How can an antibody grip a surface where acidic, basic and greasy side chains lie side by side? Charged groups need partners to make up for the water they lose, while nonpolar ones need a close-fitting cover. The target, a DUF2642 domain-containing protein from Runella, poses this problem at a site made mostly of strands.

Target sequence: MGKRLIRVFQAQLSARTSELLNREINVVLKSDQTFFGRCLKIENQLLFLEDQRMHLHTLAFTQIDTVVYDQSATF

Starting antibody Fv: VH: QVQLQQSGPRLVRPSQTLSLTCAISGDSVSNTKRAWNWIRQSPSRGLEWLGYTLYRSKWPNDYAVSVKSRITVNPDTSRNQFTLQLNSVTPEDTALYYCARRSRGTDSAYWGQGTLVTVSS VL: QSALTQPASVSGSPGQSITISCTGTSSDIGRKNAVSWYQQHPDKAPKVLLYYFDLRASGVSSRFSGSKSGNTASLTISGLQAEDQADYHCSSQSDDDFYVFGGGTKLTVL

Folding the sequences together gives this model.
Amino acid sequence: MGKRLIRVFQAQLSARTSELLNREINVVLKSDQTFFGRCLKIENQLLFLEDQRMHLHTLAFTQIDTVVYDQSATF
Amino acid sequence: QVQLQQSGPRLVRPSQTLSLTCAISGDSVSNTKRAWNWIRQSPSRGLEWLGYTLYRSKWPNDYAVSVKSRITVNPDTSRNQFTLQLNSVTPEDTALYYCARRSRGTDSAYWGQGTLVTVSS
Amino acid sequence: QSALTQPASVSGSPGQSITISCTGTSSDIGRKNAVSWYQQHPDKAPKVLLYYFDLRASGVSSRFSGSKSGNTASLTISGLQAEDQADYHCSSQSDDDFYVFGGGTKLTVL
Repeated sequence: MGKRLIRVFQAQLSARTSELLNREINVVLKSDQTFFGRCLKIENQLLFLEDQRMHLHTLAFTQIDTVVYDQSATF
Repeated sequence: QVQLQQSGPRLVRPSQTLSLTCAISGDSVSNTKRAWNWIRQSPSRGLEWLGYTLYRSKWPNDYAVSVKSRITVNPDTSRNQFTLQLNSVTPEDTALYYCARRSRGTDSAYWGQGTLVTVSS
Repeated sequence: QSALTQPASVSGSPGQSITISCTGTSSDIGRKNAVSWYQQHPDKAPKVLLYYFDLRASGVSSRFSGSKSGNTASLTISGLQAEDQADYHCSSQSDDDFYVFGGGTKLTVL
């Protein structure tokens, strides 16, 4: 059971929002800060992430370098 | 259907510990996609979130700042329930207490029936 | 005592639309997008209507909608019905207290 890591770079975010919704993702910021959680909503160039403690984070597309997820992961 | 059934005393004396139980049917307290909450309601303060627990979280439970020093919420997988313990109660802890289930990606959709707890001599 | 400010009461006639506001700080609402709305009928537990300011909970009528502007979230109820007469509570995740409620709004349908 291997992992299939998919990378979505900042420039691709607007075109690929539907694949990220309701998926557990890693968001890597341009600052190298990393967040892990479930993508609950994308609106107005903002990504809404619920972490493992059910705390919500709002991450601007302009701050994001890369989003990474495991394609084999389920909801 | 998911049901949350509350039990516990209705009268507690000041300085004692308030203990309430929320029994779960139609789901499991060990479900990692749930947070198990306690909320209370009083005329003077309205709704007040107290805290929740996540099964197998490696992080401490989150508790409201106002009660953090006095509160413990514990899951019990053998009885499929979770409990509230609130130490050193005062008359200001008099309220209608609810348990509630929050699912990941949403908010609290299932609530217990409520338990009115009076703290007085 | 509530961290979030709601009007104490609002009223409307059947068929009208009404809006209930919920105001906090930037750490309560402005920078957070975790606002939920609950409906509470007398002697009943609250029922979640909306979460993340505009997402409807399962089984909730499309007459209930939400929005956010700055530090204020709003619940709009269109096509007001007698059954909508209830208390309405907002909540949000806050930086300081993790989860806070508004003081509640009593909606009267005249």

All structures and binding effects described here, however plausible, are computed predictions and have not been measured. Antibody residues are marked HC (heavy chain) or LC (light chain) and numbered sequentially along each chain; unmarked residues belong to the target. Each variant is compared with its parent, the best design up to that point.

Problem: LC F53, in CDR-L2, rests against F48. Rate LC F53Y as positive, negative or null for predicted affinity.

Solution: Null, most likely. The tyrosine gives up the F48 contact and hydrogen bonds to E43, apparently an even trade. The parent stays.

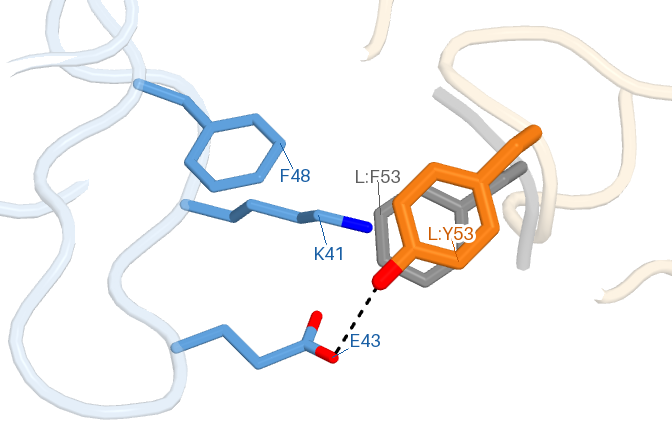
LC F53Y is shown with K41, E43 and F48, with the old side chain gray, the new one orange and target residues blue. The close-ups each come from a single predicted structure, whose polar contacts are dashed; the discussion ignores those that don't recur across predictions.

Problem: HC R102, in CDR-H3, forms a salt bridge with E50 and leans on M54. Predict the direction in which HC R102K shifts affinity.

Solution: Upward; modelled affinity rises. Lysine keeps the same partners, so its slimmer tip may simply fit better. Elsewhere, LC F98 reaches M54, while HC D62 loses its hydrogen bond to H55 and LC Q93 its packing against L56. HC R102K is carried forward.

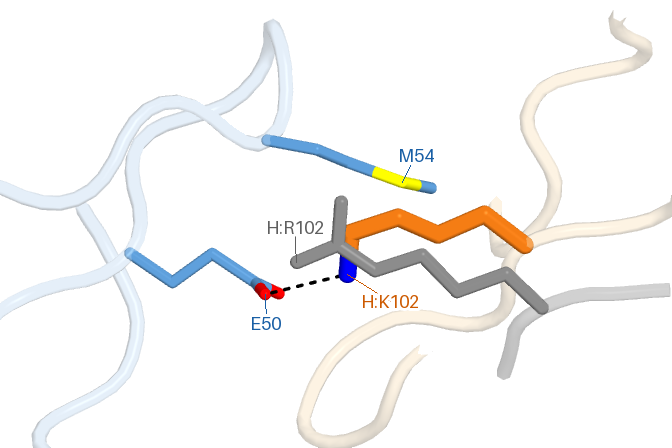
HC R102K is shown with E50 and M54.

Problem: HC R104, in CDR-H3, hydrogen bonds to the D51 and Q52 backbone and lies against Q52 and M54. In CDR-L3, LC Q93 bonds to the M54 and L56 backbone and touches H55, while LC F98 covers M54 and H55. Do HC R104Y, LC Q93E and LC F98L together impair binding?

Solution: No, they improve predicted binding. HC Y104 hydrogen bonds to E24 and the R38 backbone, nestling among E24, R38, D51, Q52 and M54. LC E93 bonds to H55 and the L56 backbone, and LC L98 still covers M54 and H55. A broad ring with a polar tip plausibly suits this mixed surface, although no substitution is isolated here. All three are kept.

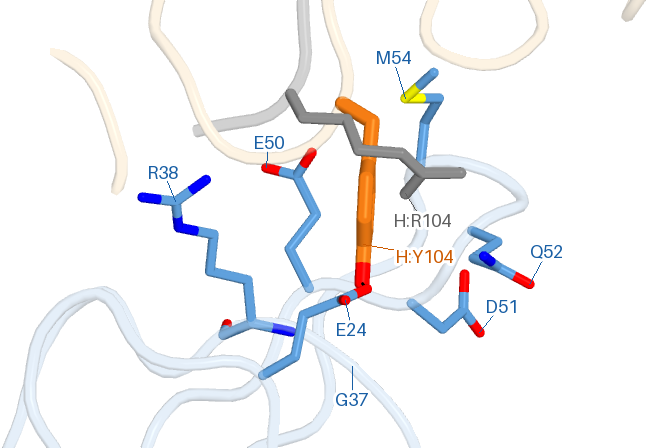
HC R104Y is shown among E24, R38, D51, Q52 and M54.

Problem: HC S103, in CDR-H3, grazes E50 and M54. LC D54, in CDR-L2, pairs with K41 but sits near the like-charged E43, and LC L98 contacts M54 and H55. Gain, loss or no change from HC S103Y, LC D54N and LC L98W?

Solution: A large predicted loss, so the parent stays. The variant cannot be placed reliably on the target. Added bulk and the removal of a salt-bridging charge are both possible causes.

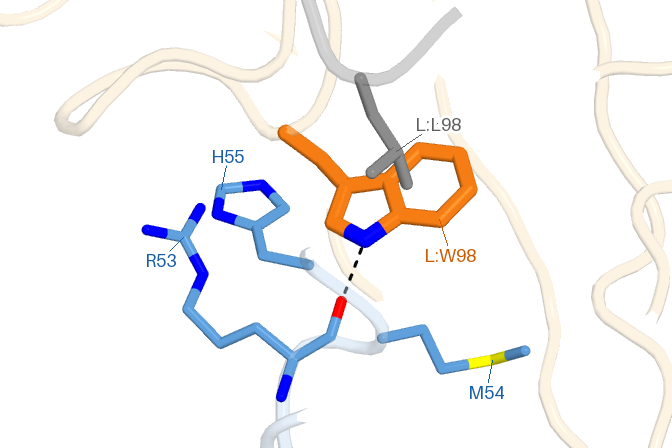
LC L98W is shown with R53, M54 and H55.

Problem: HC S103 only brushes E50 and M54, and LC F53 lies against F48. Can HC S103I with LC F53I be regarded as beneficial for engaging the target?

Solution: Yes, the pair is predicted to be beneficial and is carried forward. HC I103 just reaches E50, and LC I53 makes only glancing contact with K41. These contacts do not explain the gain.

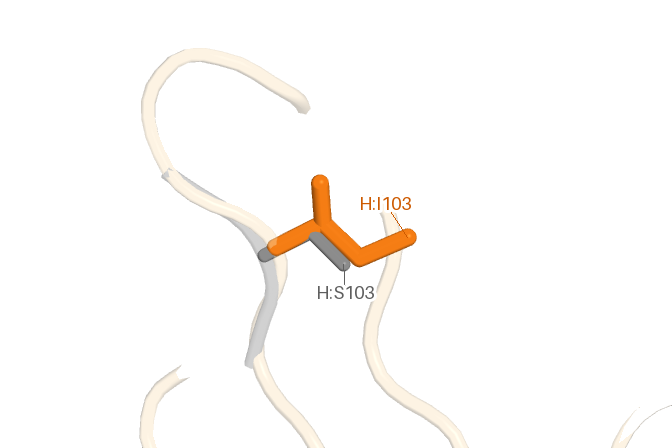
HC S103I is shown with no target residue close enough to draw.

Problem: HC K58, in CDR-H2, has no lasting contact with the target. LC E93 touches H55 and hydrogen bonds to it and to the L56 backbone. Would a variant with HC K58S and LC E93Q be preferred over the parent?

Solution: No; neither is expected to bind better, and the parent stays. LC Q93 bonds to the M54 and L56 backbone and still touches H55. This suggests that the position does not need a negative charge.

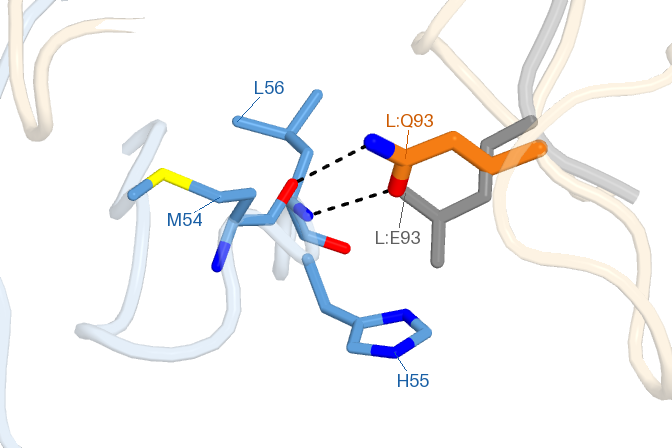
LC E93Q is shown with M54, H55 and L56.

Problem: LC E93 holds H55 and the L56 backbone through hydrogen bonds. Rate LC E93F as positive, negative or null for predicted affinity.

Solution: Negative, most likely, so it is not kept. The ring lies against H55 and L56 but cannot replace the hydrogen bonds. The bonds from LC N33 to T58 and from LC Y52 to E50 also disappear, although others form, including one from HC D62 to H55. Packing alone seems a poor substitute for a polar group here.

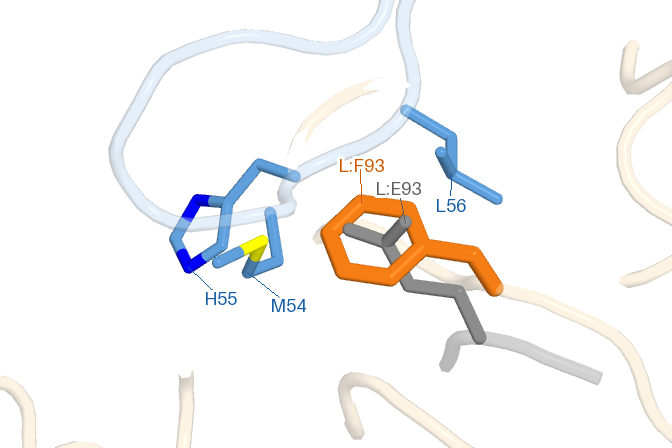
LC E93F is shown with M54, H55 and L56.

Problem: HC Y104 bonds to E24 and the R38 backbone and also touches D51, Q52, M54 and F75. The backbone of HC G105 bonds to R38 and E50. LC N33, in CDR-L1, contacts F48 and bonds to T58. Predict the direction in which HC Y104R, HC G105N and LC N33G shift affinity.

Solution: Downward; computed affinity drops steeply, and the parent stays. No dependable bound arrangement emerges. Each substitution alters a hydrogen-bonding position, so any of them could contribute.

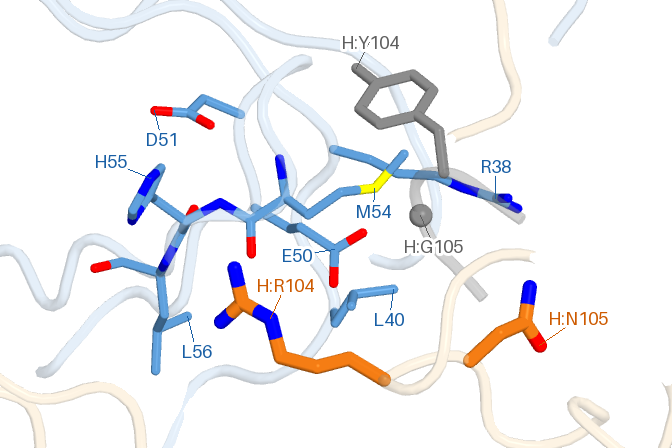
HC Y104R and HC G105N are shown near R38, E50, D51 and M54, with the variant laid onto the parent's pose.

Problem: HC Y104 spans the patch from E24 and the R38 backbone to Q52 and M54. Does HC Y104H impair binding?

Solution: Yes, predicted binding is severely impaired, and tyrosine stays. Histidine hydrogen bonds to E50 but keeps none of the tyrosine's contacts. HC G105 also loses its bond to R38, and HC K33 ends up near that like-charged arginine. The smaller ring probably cannot bridge the patch.

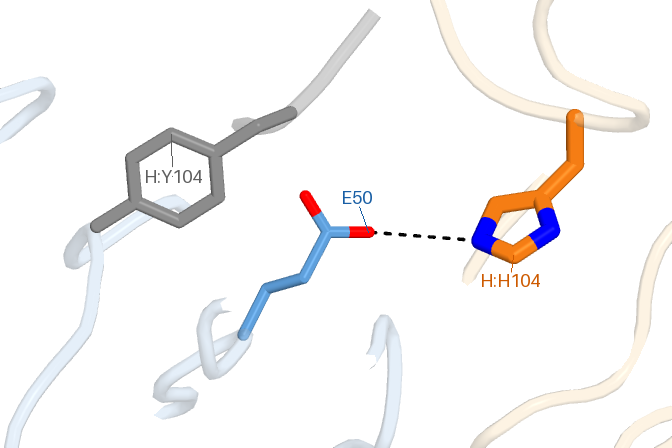
HC Y104H is shown with E50, with the parent laid onto the variant's pose.

Problem: HC Y104 bonds to E24 and the R38 backbone, LC N33 engages F48 and T58, and LC L55, in CDR-L2, rests on K41. Gain, loss or no change from HC Y104R, LC N33G and LC L55I?

Solution: A large computed loss, and none is kept. HC R104 forms a salt bridge with E24 and touches Q52 and M54, but leaves R38, D51 and F75. LC G33 loses T58 and merely skims F48 and L56, while LC I55 still meets K41. The thinner contacts at HC 104 and LC 33 are the likelier causes.

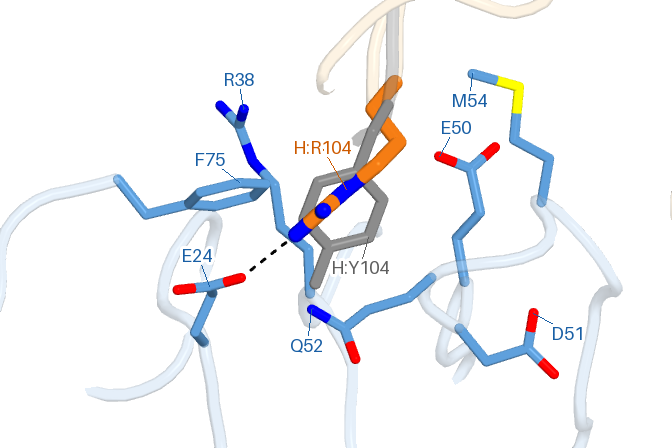
HC Y104R is shown among E24, R38, D51, Q52, M54 and F75.

Problem: In CDR-H2, HC Y52 bonds to the backbone of the loop residue R53, and HC W59 lies against that arginine. HC G105 bonds through its backbone to R38 and E50. Can HC Y52W, HC W59Q and HC G105Y be regarded as beneficial?

Solution: No, together they are predicted to be strongly detrimental, and the parent stays. The modelled complex is too uncertain to assign contacts. A ring in place of glycine may crowd the target, and the hold on R53 may suffer too.

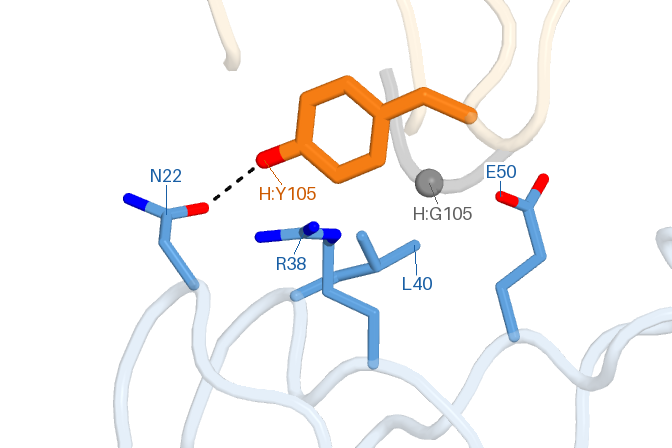
HC G105Y is shown with N22, R38, L40 and E50.

Problem: HC K102 pairs with E50 and touches M54, HC G105 bonds to R38 and E50, and LC I53 grazes K41. Would a variant with HC K102R, HC G105R and LC I53L be preferred over the parent?

Solution: No, the parent is expected to bind far better and stays. As with the other replacements of HC G105, no trustworthy binding mode appears. That pattern hints at little room for a side chain, though arginine at HC 102 is also the poorer choice in the earlier comparison.

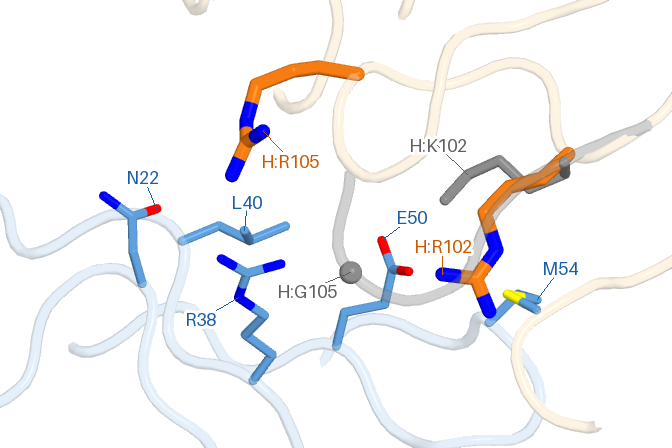
HC G105R and HC K102R are shown near R38, L40, E50 and M54, with the variant laid onto the parent's pose.

Problem: HC K33, in CDR-H1, just reaches F75. HC Y104 bonds to E24 and the R38 backbone, and LC E93 to H55 and the L56 backbone. Rate the combination of HC K33E, HC Y104F and LC E93Q as positive, negative or null for predicted affinity.

Solution: Strongly negative, most likely, so none is kept. HC F104 lies against R38, E50, D51 and M54 without hydrogen bonds. HC E33 pairs with R38 but approaches the like-charged E24, and CDR-H2 loses its packing against R53. LC Q93 bonds to the M54 and L56 backbone, as it does in the neutral variant above, so suspicion falls on the missing hydroxyl, the charge reversal or both.

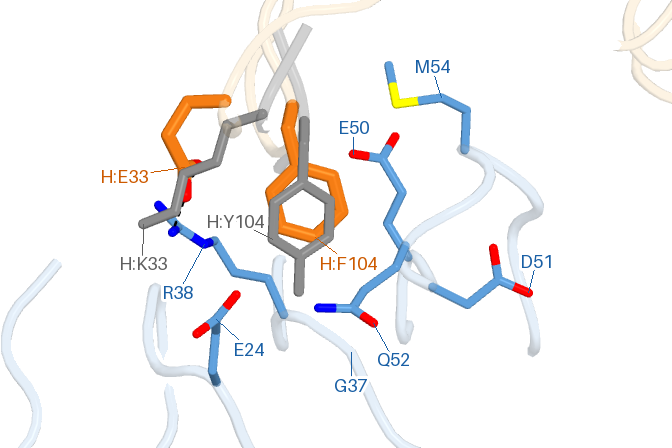
HC Y104F and HC K33E are shown with E24, R38, E50, D51 and M54.

Problem: HC K33 and HC I103 lightly touch F75 and E50, respectively, and LC L98 covers M54 and H55. Predict the direction in which HC K33D, HC I103Q and LC L98F shift affinity.

Solution: Downward; modelled affinity drops, and the parent stays. HC D33 and HC Q103 make only marginal contact, and LC F98 keeps the leucine's partners. HC Y104 trades packing against F75 for R38, and HC R56 reaches Q52. These changes point to no clear cause.

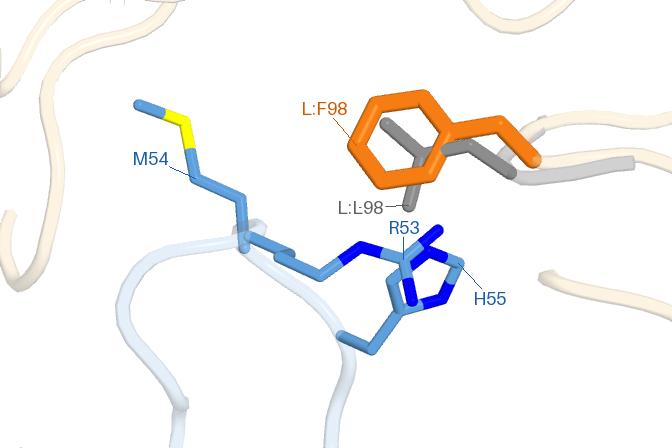
LC L98F is shown with R53, M54 and H55.

Problem: LC E93 bonds to H55 and the L56 backbone, while LC L98 sits against M54 and H55. Do LC E93Y and LC L98Y together impair binding?

Solution: Yes, predicted binding is greatly impaired, and neither is kept. LC Y93 only rests on L56, and LC Y98 finds no stable partner. The bonds from LC N33 to T58 and from LC Y52 to E50 are lost as well. The rings may be too bulky for CDR-L3 to settle beside H55.

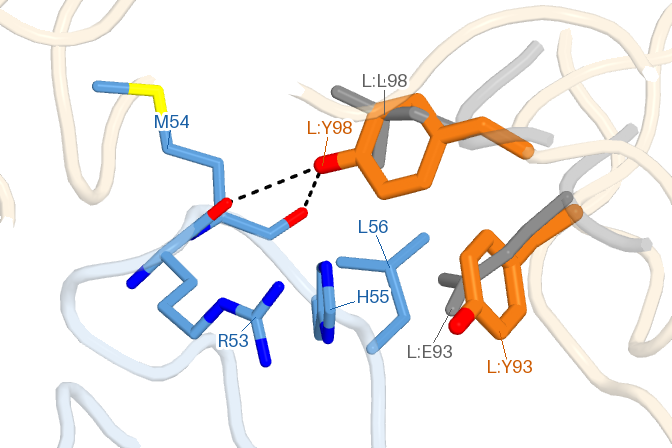
LC E93Y and LC L98Y are shown with R53, M54, H55 and L56.

Problem: HC Y104 bonds to E24 and the R38 backbone while contacting D51, Q52, M54 and F75. Gain, loss or no change from HC Y104R alone?

Solution: A predicted loss, so tyrosine stays. Arginine forms a salt bridge with E24 and retains Q52 and M54, which apparently does not make up for the ring's wider contacts. The drop is milder than when LC N33G and LC L55I accompany it, suggesting that this pair carries a cost of its own.

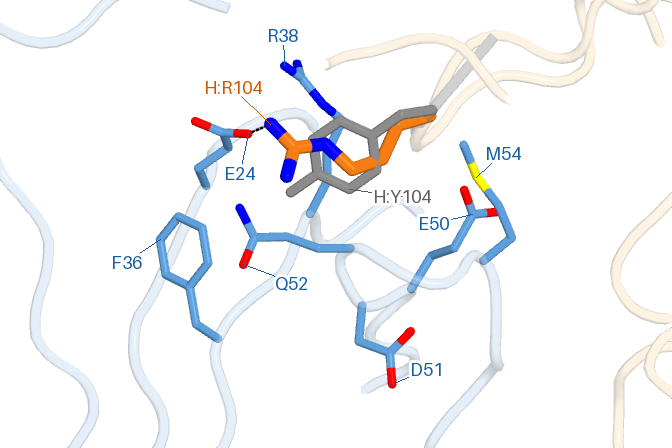
HC Y104R is shown among E24, F36, R38, D51, Q52 and M54.

Problem: HC A35, in CDR-H1, sets its methyl group against M54. Can HC A35L be regarded as beneficial for engaging the target?

Solution: No, it is computed to be highly detrimental and is not kept. Leucine still meets M54, but HC K102 loses its salt bridge with E50 and HC Y104 its packing against E24. HC Y52 shifts from the backbone of R53 to its side chain. The extra bulk probably pushes the surrounding contacts out of register.

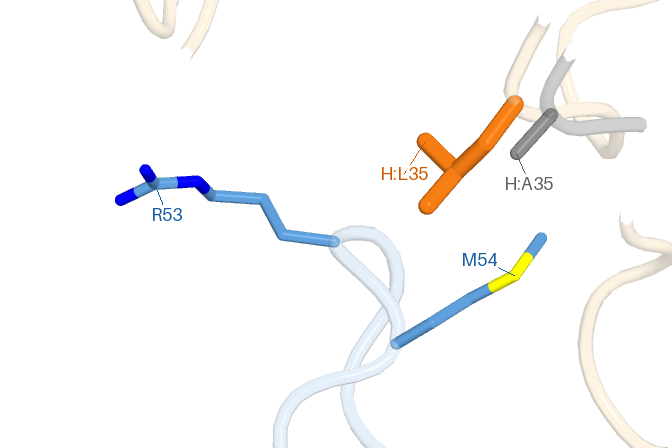
HC A35L is shown with R53 and M54.

Problem: LC A34, in CDR-L1, touches L56. Would the LC A34N variant be preferred over the parent?

Solution: No; neither is predicted to bind better, so the parent stays. Asparagine keeps the L56 contact, and LC Y52 adds packing against K41. There seems to be room for a slightly larger residue here, but no reward for it.

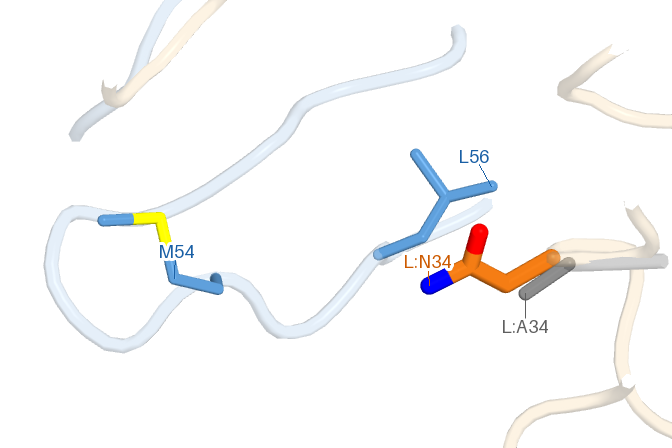
LC A34N is shown with M54 and L56.

The best design overall carries HC R102K, HC S103I, HC R104Y, LC F53I, LC Q93E and LC F98L. It is predicted to bind far better than the starting design, and its interface is modelled with confidence.

Final design: VH: QVQLQQSGPRLVRPSQTLSLTCAISGDSVSNTKRAWNWIRQSPSRGLEWLGYTLYRSKWPNDYAVSVKSRITVNPDTSRNQFTLQLNSVTPEDTALYYCARKIYGTDSAYWGQGTLVTVSS VL: QSALTQPASVSGSPGQSITISCTGTSSDIGRKNAVSWYQQHPDKAPKVLLYYIDLRASGVSSRFSGSKSGNTASLTISGLQAEDQADYHCSSESDDDLYVFGGGTKLTVL

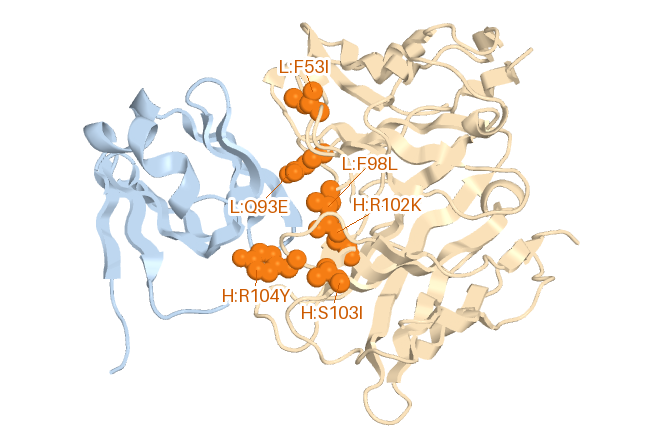
The whole final complex is shown with the target pale blue, the antibody pale orange and the side chains that differ from the start as orange spheres.

The predictions favor an interface built around CDR-H3. Tyrosine at HC 104, which combines broad packing with hydrogen bonds to E24 and the R38 backbone, is preferred over arginine and strongly over histidine. Lysine is preferred over arginine at HC 102, opposite E50. Glycine is the safest choice at HC 105, where the backbone bonds to R38 and E50, although its replacements appear only alongside other substitutions.

Along R53 to L56, the favored designs keep HC Y52 and HC W59 at R53, a small alanine at HC 35 against M54, a hydrogen-bonding glutamate or glutamine at LC 93, and leucine at LC 98. They also retain LC N33 at T58, LC Y52 across L40, F48 and L56, and LC D54 at K41. Isoleucines at HC 103 and LC 53 are favored as a pair, despite making little direct contact.

The predictions argue against extra bulk at HC 35 and aromatic rings at LC 93 and, less certainly, against acids at HC 33 and glycine at LC 33. Overall, they favor a close but uncrowded fit around M54, surrounded by well-placed polar partners.